Swapping side chains on a minibinder for a Halieaceae toxin

The target was a toxin from Halieaceae, possibly a single domain of it.

Target sequence: MPGFRVTPRAQDDLKNIGRYTERQWGKRQRNTYLKALEKRFGWLAENPQLGKHRTDVAEGYYSFPQGEHVVFYLIRDEGIDIIGIPHKEMDIITIFYLAE

Starting binder: GELSPEDQAKYDAFMNGNLSYEDYDAAAEEMRAILRRNPGAANEPPVTYYASDDEEAEGGEMTLTQVIVRALDGVELQ

Predicted structure:
């Protein structure tokens, strides 16, 4: 059964996503959103070629959107590695604006 | 807590990703920036998880969501 692996960077992304969603809507909505991401990771592990090939990022990278985020991963022999989960529209400048 | 109708609509949009973008320039640029700052990011030692179809691991292994939620809620094993 294929699995997925999560790098330290991607784990940090998940924690930041969790903090943001909890602040905005509460713990129940945070948990639901995180479970949706995890379910997507499992689905991608079973269907790794359904993501978009992202040579514009780096050799071998694939992406697939989930909610307001984009999952970036690499295909391995026995599954996938989740490398990063950036927001589809936010950048560093927008993050600084949210520090009110 | 329960969300107001307006907040529920915002949350639903967040969950569904409001727009069906297939090429997210901002996300791709952020990923490129991550790789420029840490070219070995893909080689950092990852943690393995299984597909999410409720397969319980023997020996009490946690799901990815459980790991993240425990970290966020401040549960410490001391």
């Amino acid at each position: 059964m294929p699995g997925f692996r999560v790098t330290p960077r991607a784990q940090d992304d998940l924690k930041n996503i969790g903090r943001y969603t909890e602040r905005q809507w509460g713990k129940r909505q945070r948990n639901t959103y995180l479970k949706a991401l995890e379910k997507r990771f499992g689905w991608l592990a079973e269907n790794p070629q359904l993501g978009k090939h992202r040579t514009d990022v780096a050799e071998g990278y694939y992406s697939f959107p989930q909610g307001e985020h984009v999952v970036f991963y690499l295909i391995r022999d026995e599954g996938i590695d989740i490398i990063g989960i950036p927001h589809k529209e936010m950048d560093i400048i927008t993050i600084f604006y949210l520090a009110e | 807590g329960e969300l107001s109708p307006e907040d529920q609509a915002k949350y639903d949009a967040f969950m569904n990703g409001n727009l069906s973008y297939e090429d997210y320039d901002a996300a791709a640029e952020e990923m490129r920036a991550i790789l420029r700052r840490n070219p070995g990011a893909a080689n950092e030692p990852p943690v393995t998880y299984y597909a999410s179809d409720d397969e319980e691991a023997e020996g009490g292994e946690m799901t990815l969501t459980q790991v993240i939620v425990r970290a966020l809620d401040g549960v410490e094993l001391q």

Every structure here was computed, and every verdict on binding came from a prediction about the interface, not a measurement.

The first mutant combined the binder swaps L19V, A27I and A51R, and it scored below the starting design. In helix 2, A27 had nestled against the target's V70, F72 and P86; the bulkier isoleucine lost V70 and reached K88. In the loops, V19 found the target's P65 and R51 found F4 and G42. Elsewhere, binder M15, E30 and M31 each lost contact with a partner, so the gains may have come at the expense of the overall fit. The starting design remained the incumbent.

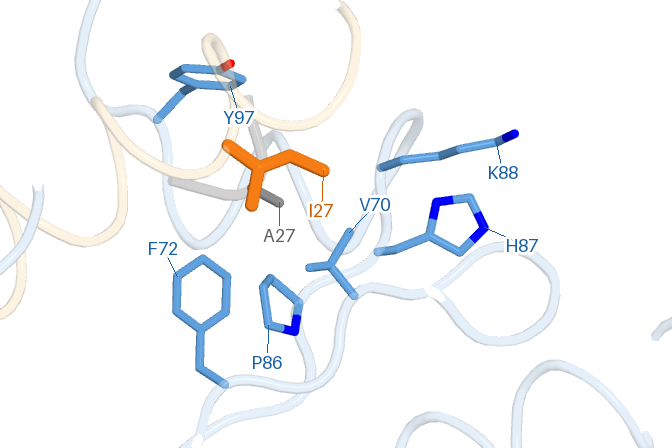
A27I near the target's V70, F72, P86 and K88, with the old side chain in gray, the new one in orange and target residues in blue. Dashes in these pictures mark polar contacts in a single prediction; the text goes by what most predictions agree on, which may be fewer bonds.

With G17W, Y49Q and S52E, the binder was predicted to bind far worse, and no reliable complex emerged. Loop residues 17 and 52 had contributed little contact, but Y49, on strand 1, had paired its backbone with the target's F4 and rested against F4 and V6. Losing that ring was a plausible cause, though replacing a flexible glycine with tryptophan could also have hurt.

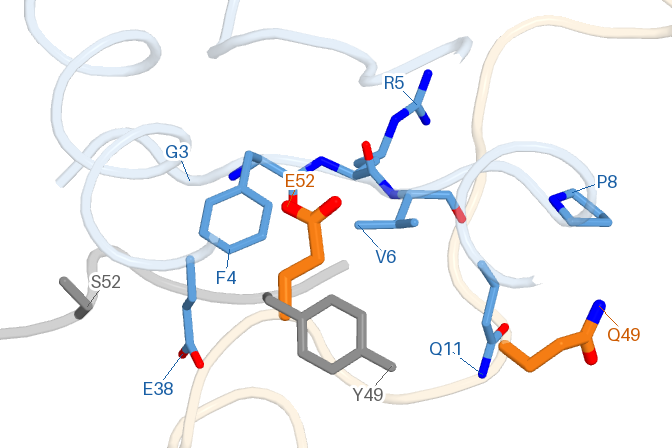
Y49Q and S52E laid onto the earlier pose, near the target's F4, R5 and V6.

F14I, A26S and T65I together also scored far below the incumbent, leaving the binder's position uncertain. F14, in helix 1, had filled a largely aromatic site formed by the target's Y20, T21, W25, Y33, E68 and H69. T65, in helix 3, had hydrogen-bonded to the target's E38, which an isoleucine side chain cannot do. Either loss might have mattered more than the change at A26, beside the target's E89.

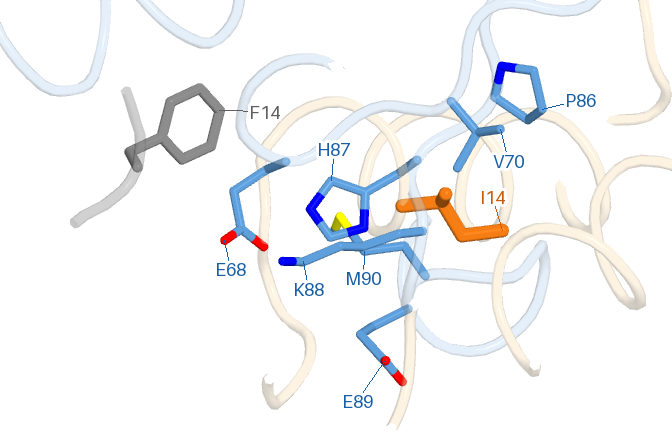
F14I laid onto the earlier pose, with the target's E68, V70 and H87 among the residues drawn.

A mutant carrying A28F, I34F and I68V scored level with the incumbent and was not kept. In helix 2, F28 reached the target's R54, V57 and F72, while F34 stayed against R9. The shorter V68, in helix 3, held the target's L14 and K15 but let go of Q11. Binder R32 also lost its salt bridge to the target's D56, so gains and losses may have cancelled.

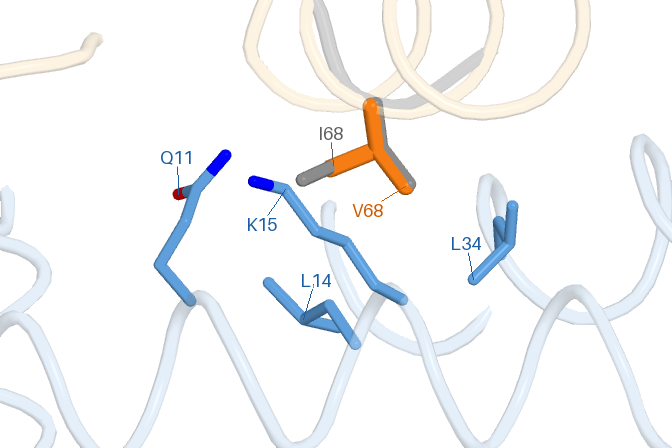
I68V beside the target's Q11, L14 and K15.

Predicted binding worsened with F14M, E30F and I68R. M14 kept the target's W25, Y33 and E68 but lost Y20, T21 and H69, suggesting that a flexible chain filled this site less well than a ring. R68 retained only the target's L14 and put a positive charge where isoleucine had touched K15. Any benefit from F30, in helix 2, reaching the target's R9 and M90 fell short.

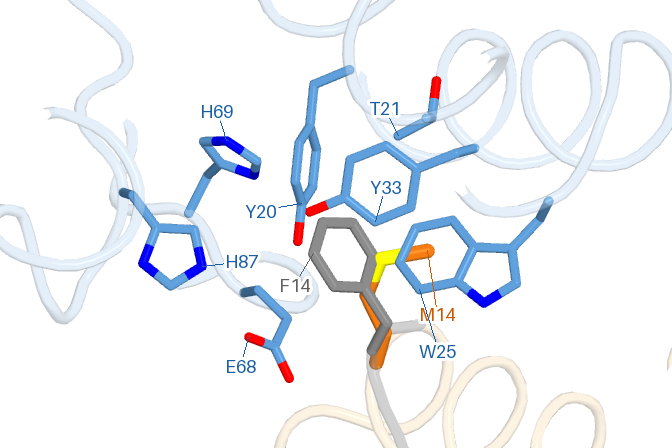
F14M among the target's Y20, T21, W25, Y33, E68 and H69.

The combination A27F, L35V and A42F fell far below the incumbent and could not be placed with confidence. Phenylalanine may have overfilled the space A27 occupied by the target's V70, F72 and P86, consistent with the earlier isoleucine mutant. However, L35V also shortened a helix 2 side chain that had touched the target's Y61, and A42F added bulk to a loop hydrogen-bonded to its R76.

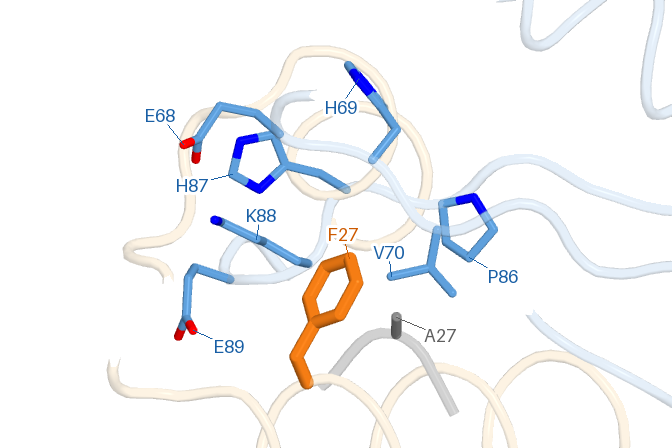
A27F laid onto the earlier pose, near the target's V70, P86 and K88.

M15F, G17P and E30D yielded a binder predicted to bind worse, again without a dependable structure. M15, in helix 1, had lain against the target's T32 and Y33, and E30 against P86. Proline could have strained the loop at position 17. Neither mutant that replaced this glycine docked convincingly, but both carried other swaps.

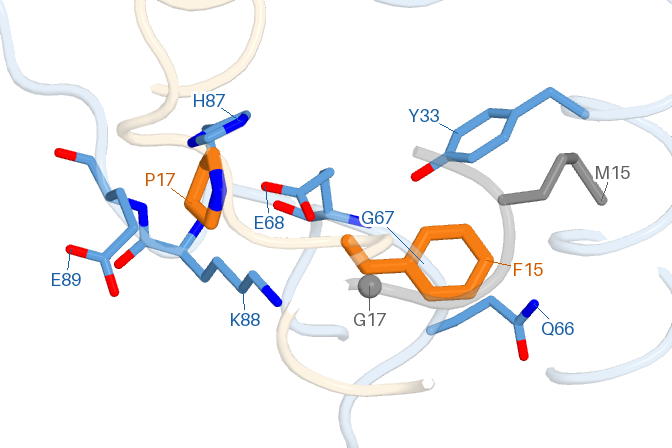
M15F and G17P laid onto the earlier pose, near the target's Y33, G67 and E68.

The mutant with L3F, A13S and A51L scored below the incumbent. Near the binder's N-terminus, F3 kept leucine's contacts with the target's W25 and Q29, and S13 in helix 1 still only grazed E68. L51 reached the target's F4 and E38, but binder Y49 lost both its backbone bond and its packing with F4. The new leucine may have disturbed the strand pairing next door.

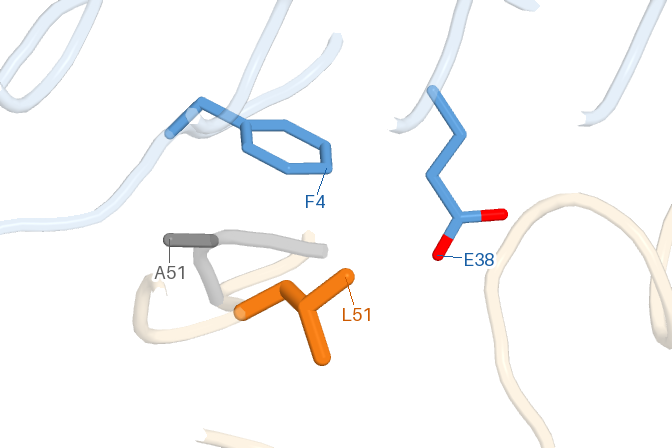
A51L by the target's F4 and E38, with the old binder laid onto the new pose.

Y11F, alone, was predicted to bind far better and became the incumbent. In helix 1, the tyrosine had leaned on the target's W25 and Q29 and hydrogen-bonded to the Q29 backbone. Phenylalanine gave up that bond, kept both neighbors and added T32. Binder D7 gained a backbone hydrogen bond with the target's W25, and binder L19 settled against P65 and K88. Removing the hydroxyl apparently let this whole region seat more closely.

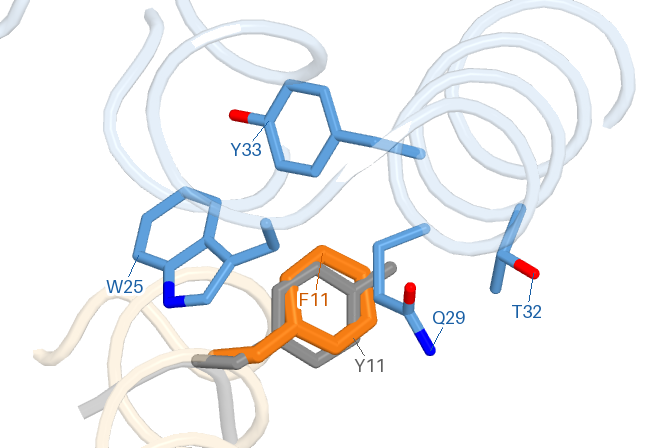
Y11F with the target's W25, Q29, T32 and Y33.

Made on the new incumbent, L64G scored far below it. This helix 3 leucine had filled a mostly hydrophobic pocket lined by the target's F4, V6, L14, E38 and F41. Glycine offered only a backbone hydrogen bond to E38. The emptied pocket was the likely cost, perhaps compounded by glycine's tendency to loosen helices.

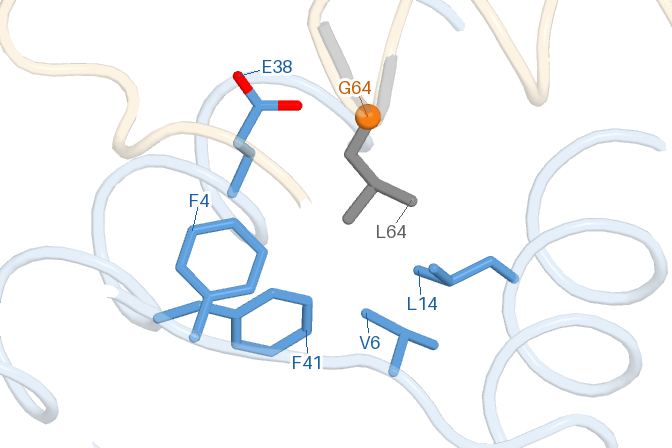
L64G at the target's F4, V6, L14, E38 and F41.

V47T left predicted binding essentially unchanged, and valine stayed. Both residues made the same backbone hydrogen bond from strand 1 to the target's V6. Threonine is branched like valine and suits a strand, which probably made the exchange easy.

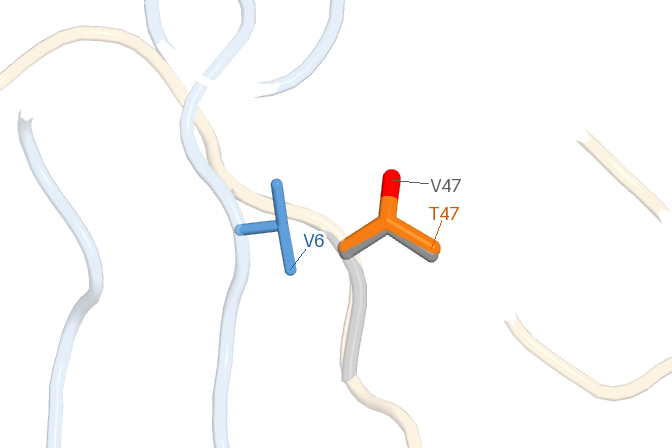
V47T alongside the target's V6.

Together, D23Q, E30F and A42W were predicted to bind worse. Q23, in helix 2, added a hydrogen bond to the target's E89, F30 added R9, and W42 traded I83 for R5, V6, T7 and D81. Meanwhile binder M31 lost the target's V57, and binder R32 lost its bridge to D56. The contacts did not single out a cause, but touching more of the target had not helped.

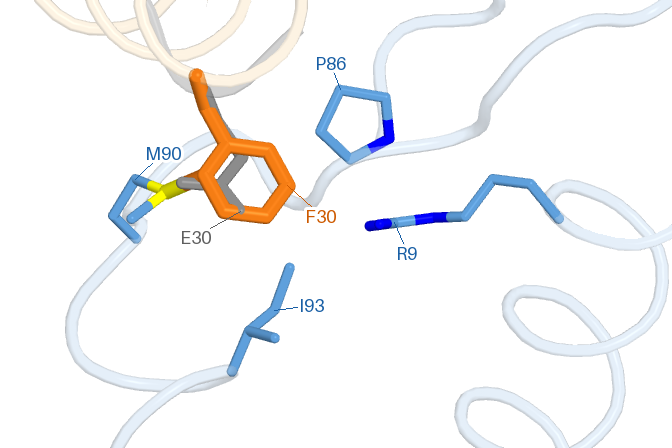
E30F near the target's R9, P86 and M90.

F11Y, Y24W and V47I scored below the incumbent as well. The restored tyrosine hydrogen-bonded to the target's Q29 and Y33 but lost T32, and binder D7 lost its bond to W25, reversing gains from Y11F. That made the hydroxyl the leading suspect. In helix 2, W24 also exchanged the target's V70 for K52, while I47 preserved the strand pairing.

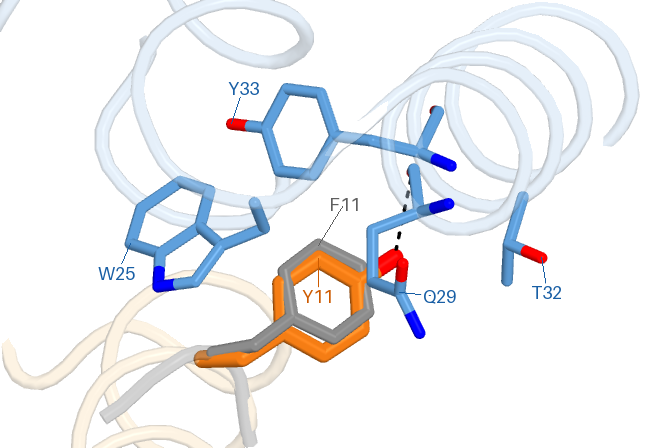
F11Y with the target's W25, Q29, T32 and Y33.

A26L made no real difference to the prediction and was dropped. The helix 2 alanine had touched the target's M90, whereas leucine merely brushed K88. This position seemed to sit at the rim, where extra hydrophobic bulk had little to grip.

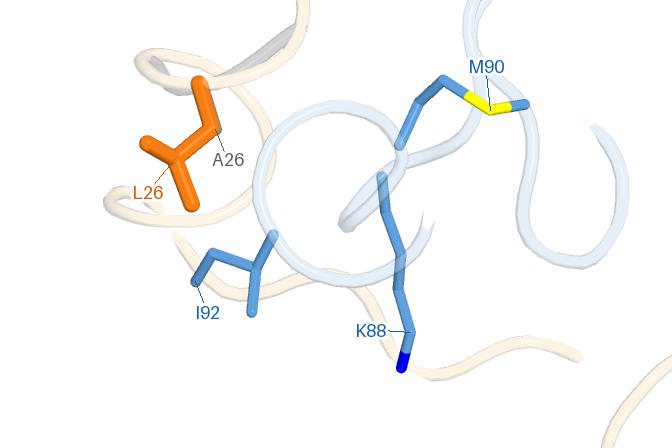
A26L near the target's K88, M90 and I92.

E55Q likewise scored on a par with the incumbent, which stayed. The loop glutamate had formed a salt bridge with the target's K35, and glutamine had no lasting partner. The bridge evidently added little, as is common for charge pairs exposed to water.

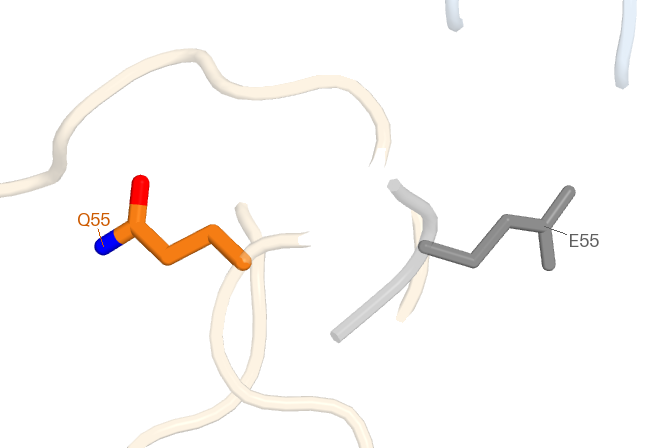
E55Q, with the old binder laid onto the new pose and no target residue near enough to draw.

Predicted binding was far worse for E44R, E55D and L64G, and no trustworthy pose remained. L64G had already produced a large drop alone, so vacating the pocket by the target's F4 and F41 could account for much of this. The loop swaps, at E44 by the target's P8 and E55 by K35, may have added to it.

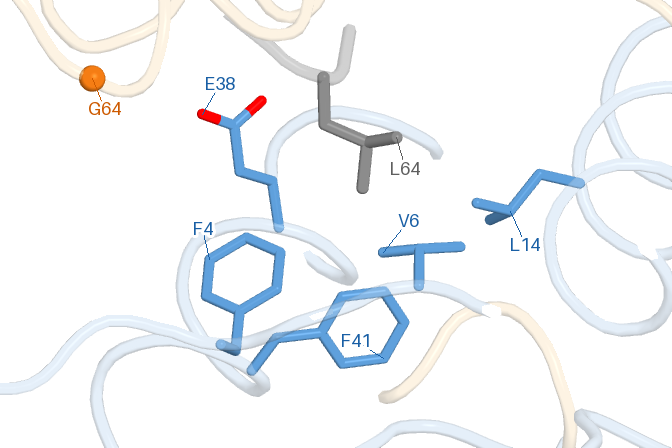
L64G laid onto the earlier pose, at the target's F4, V6, L14, E38 and F41.

Y24Q, I34F and P46A scored above the incumbent, and all three were kept. Each retained its predecessor's target partners: P65 and V70 for Q24, R9 for F34, and R5 and T7 for A46, just before strand 1. Nearby, binder D25 gained a salt bridge to the target's R54 and binder A27 regained P86, while binder R32 lost its bonds to D56. Helix 2 may have shifted favorably, but no swap could be credited alone, and I34F had earlier appeared in a neutral mutant.

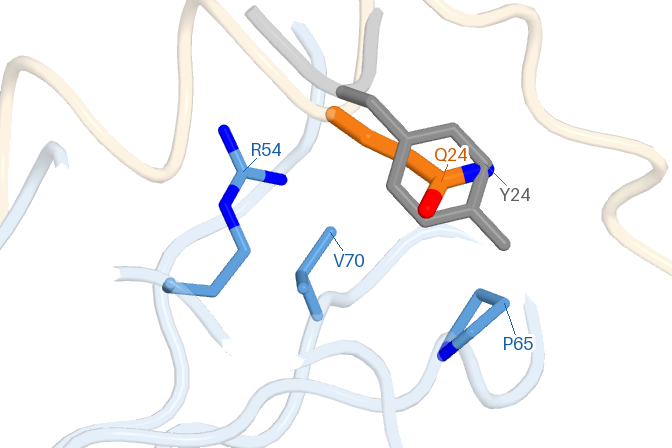
Y24Q near the target's R54, P65 and V70.

E58P was predicted to bind about as well as this incumbent and was not adopted. Neither residue at this loop position had a consistent hold on the target. Binder F11 lost touch with the target's Y33, at no apparent cost.

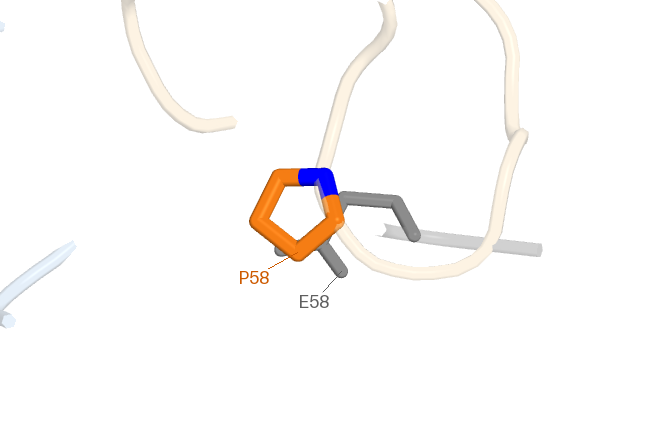
E58P, with no target residue near enough to draw.

The best design therefore carried Y11F, Y24Q, I34F and P46A, and it was predicted to bind far better than the start, with a confidently modelled interface.

Final binder: GELSPEDQAKFDAFMNGNLSYEDQDAAAEEMRAFLRRNPGAANEPAVTYYASDDEEAEGGEMTLTQVIVRALDGVELQ

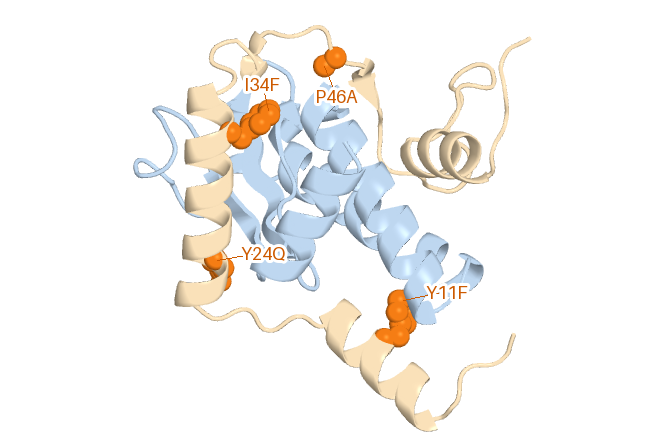
The final complex, with the target in pale blue, the binder in pale orange and the changed side chains as orange spheres.

For this target, the predictions favored well-fitted hydrophobic side chains at two sites. One was the surface around the target's W25 and Y33, met by binder F11, F14 and M15, where position 11 did best with a ring lacking a hydroxyl. The other was the pocket around the target's F4, V6, L14 and F41, which called for the bulk of L64, with I68 and the hydrogen-bonding T65 nearby. Positions 11 and 64 had the firmest evidence, since each was changed alone.

The favored designs also paired strand 1 with the target's V6 and F4, using valine or threonine at 47 and tyrosine at 49. Against the target's V70, F72 and P86, helix 2 kept a small A27 beside M31, and glutamine served at 24. The things to avoid were an empty pocket at 64, tyrosine at 11 and, more tentatively, losing the ring at 14 or 49, replacing G17, or adding bulk at 27, 30, 42 or 51. Swaps at the peripheral positions 26, 55 and 58 did little to predicted binding.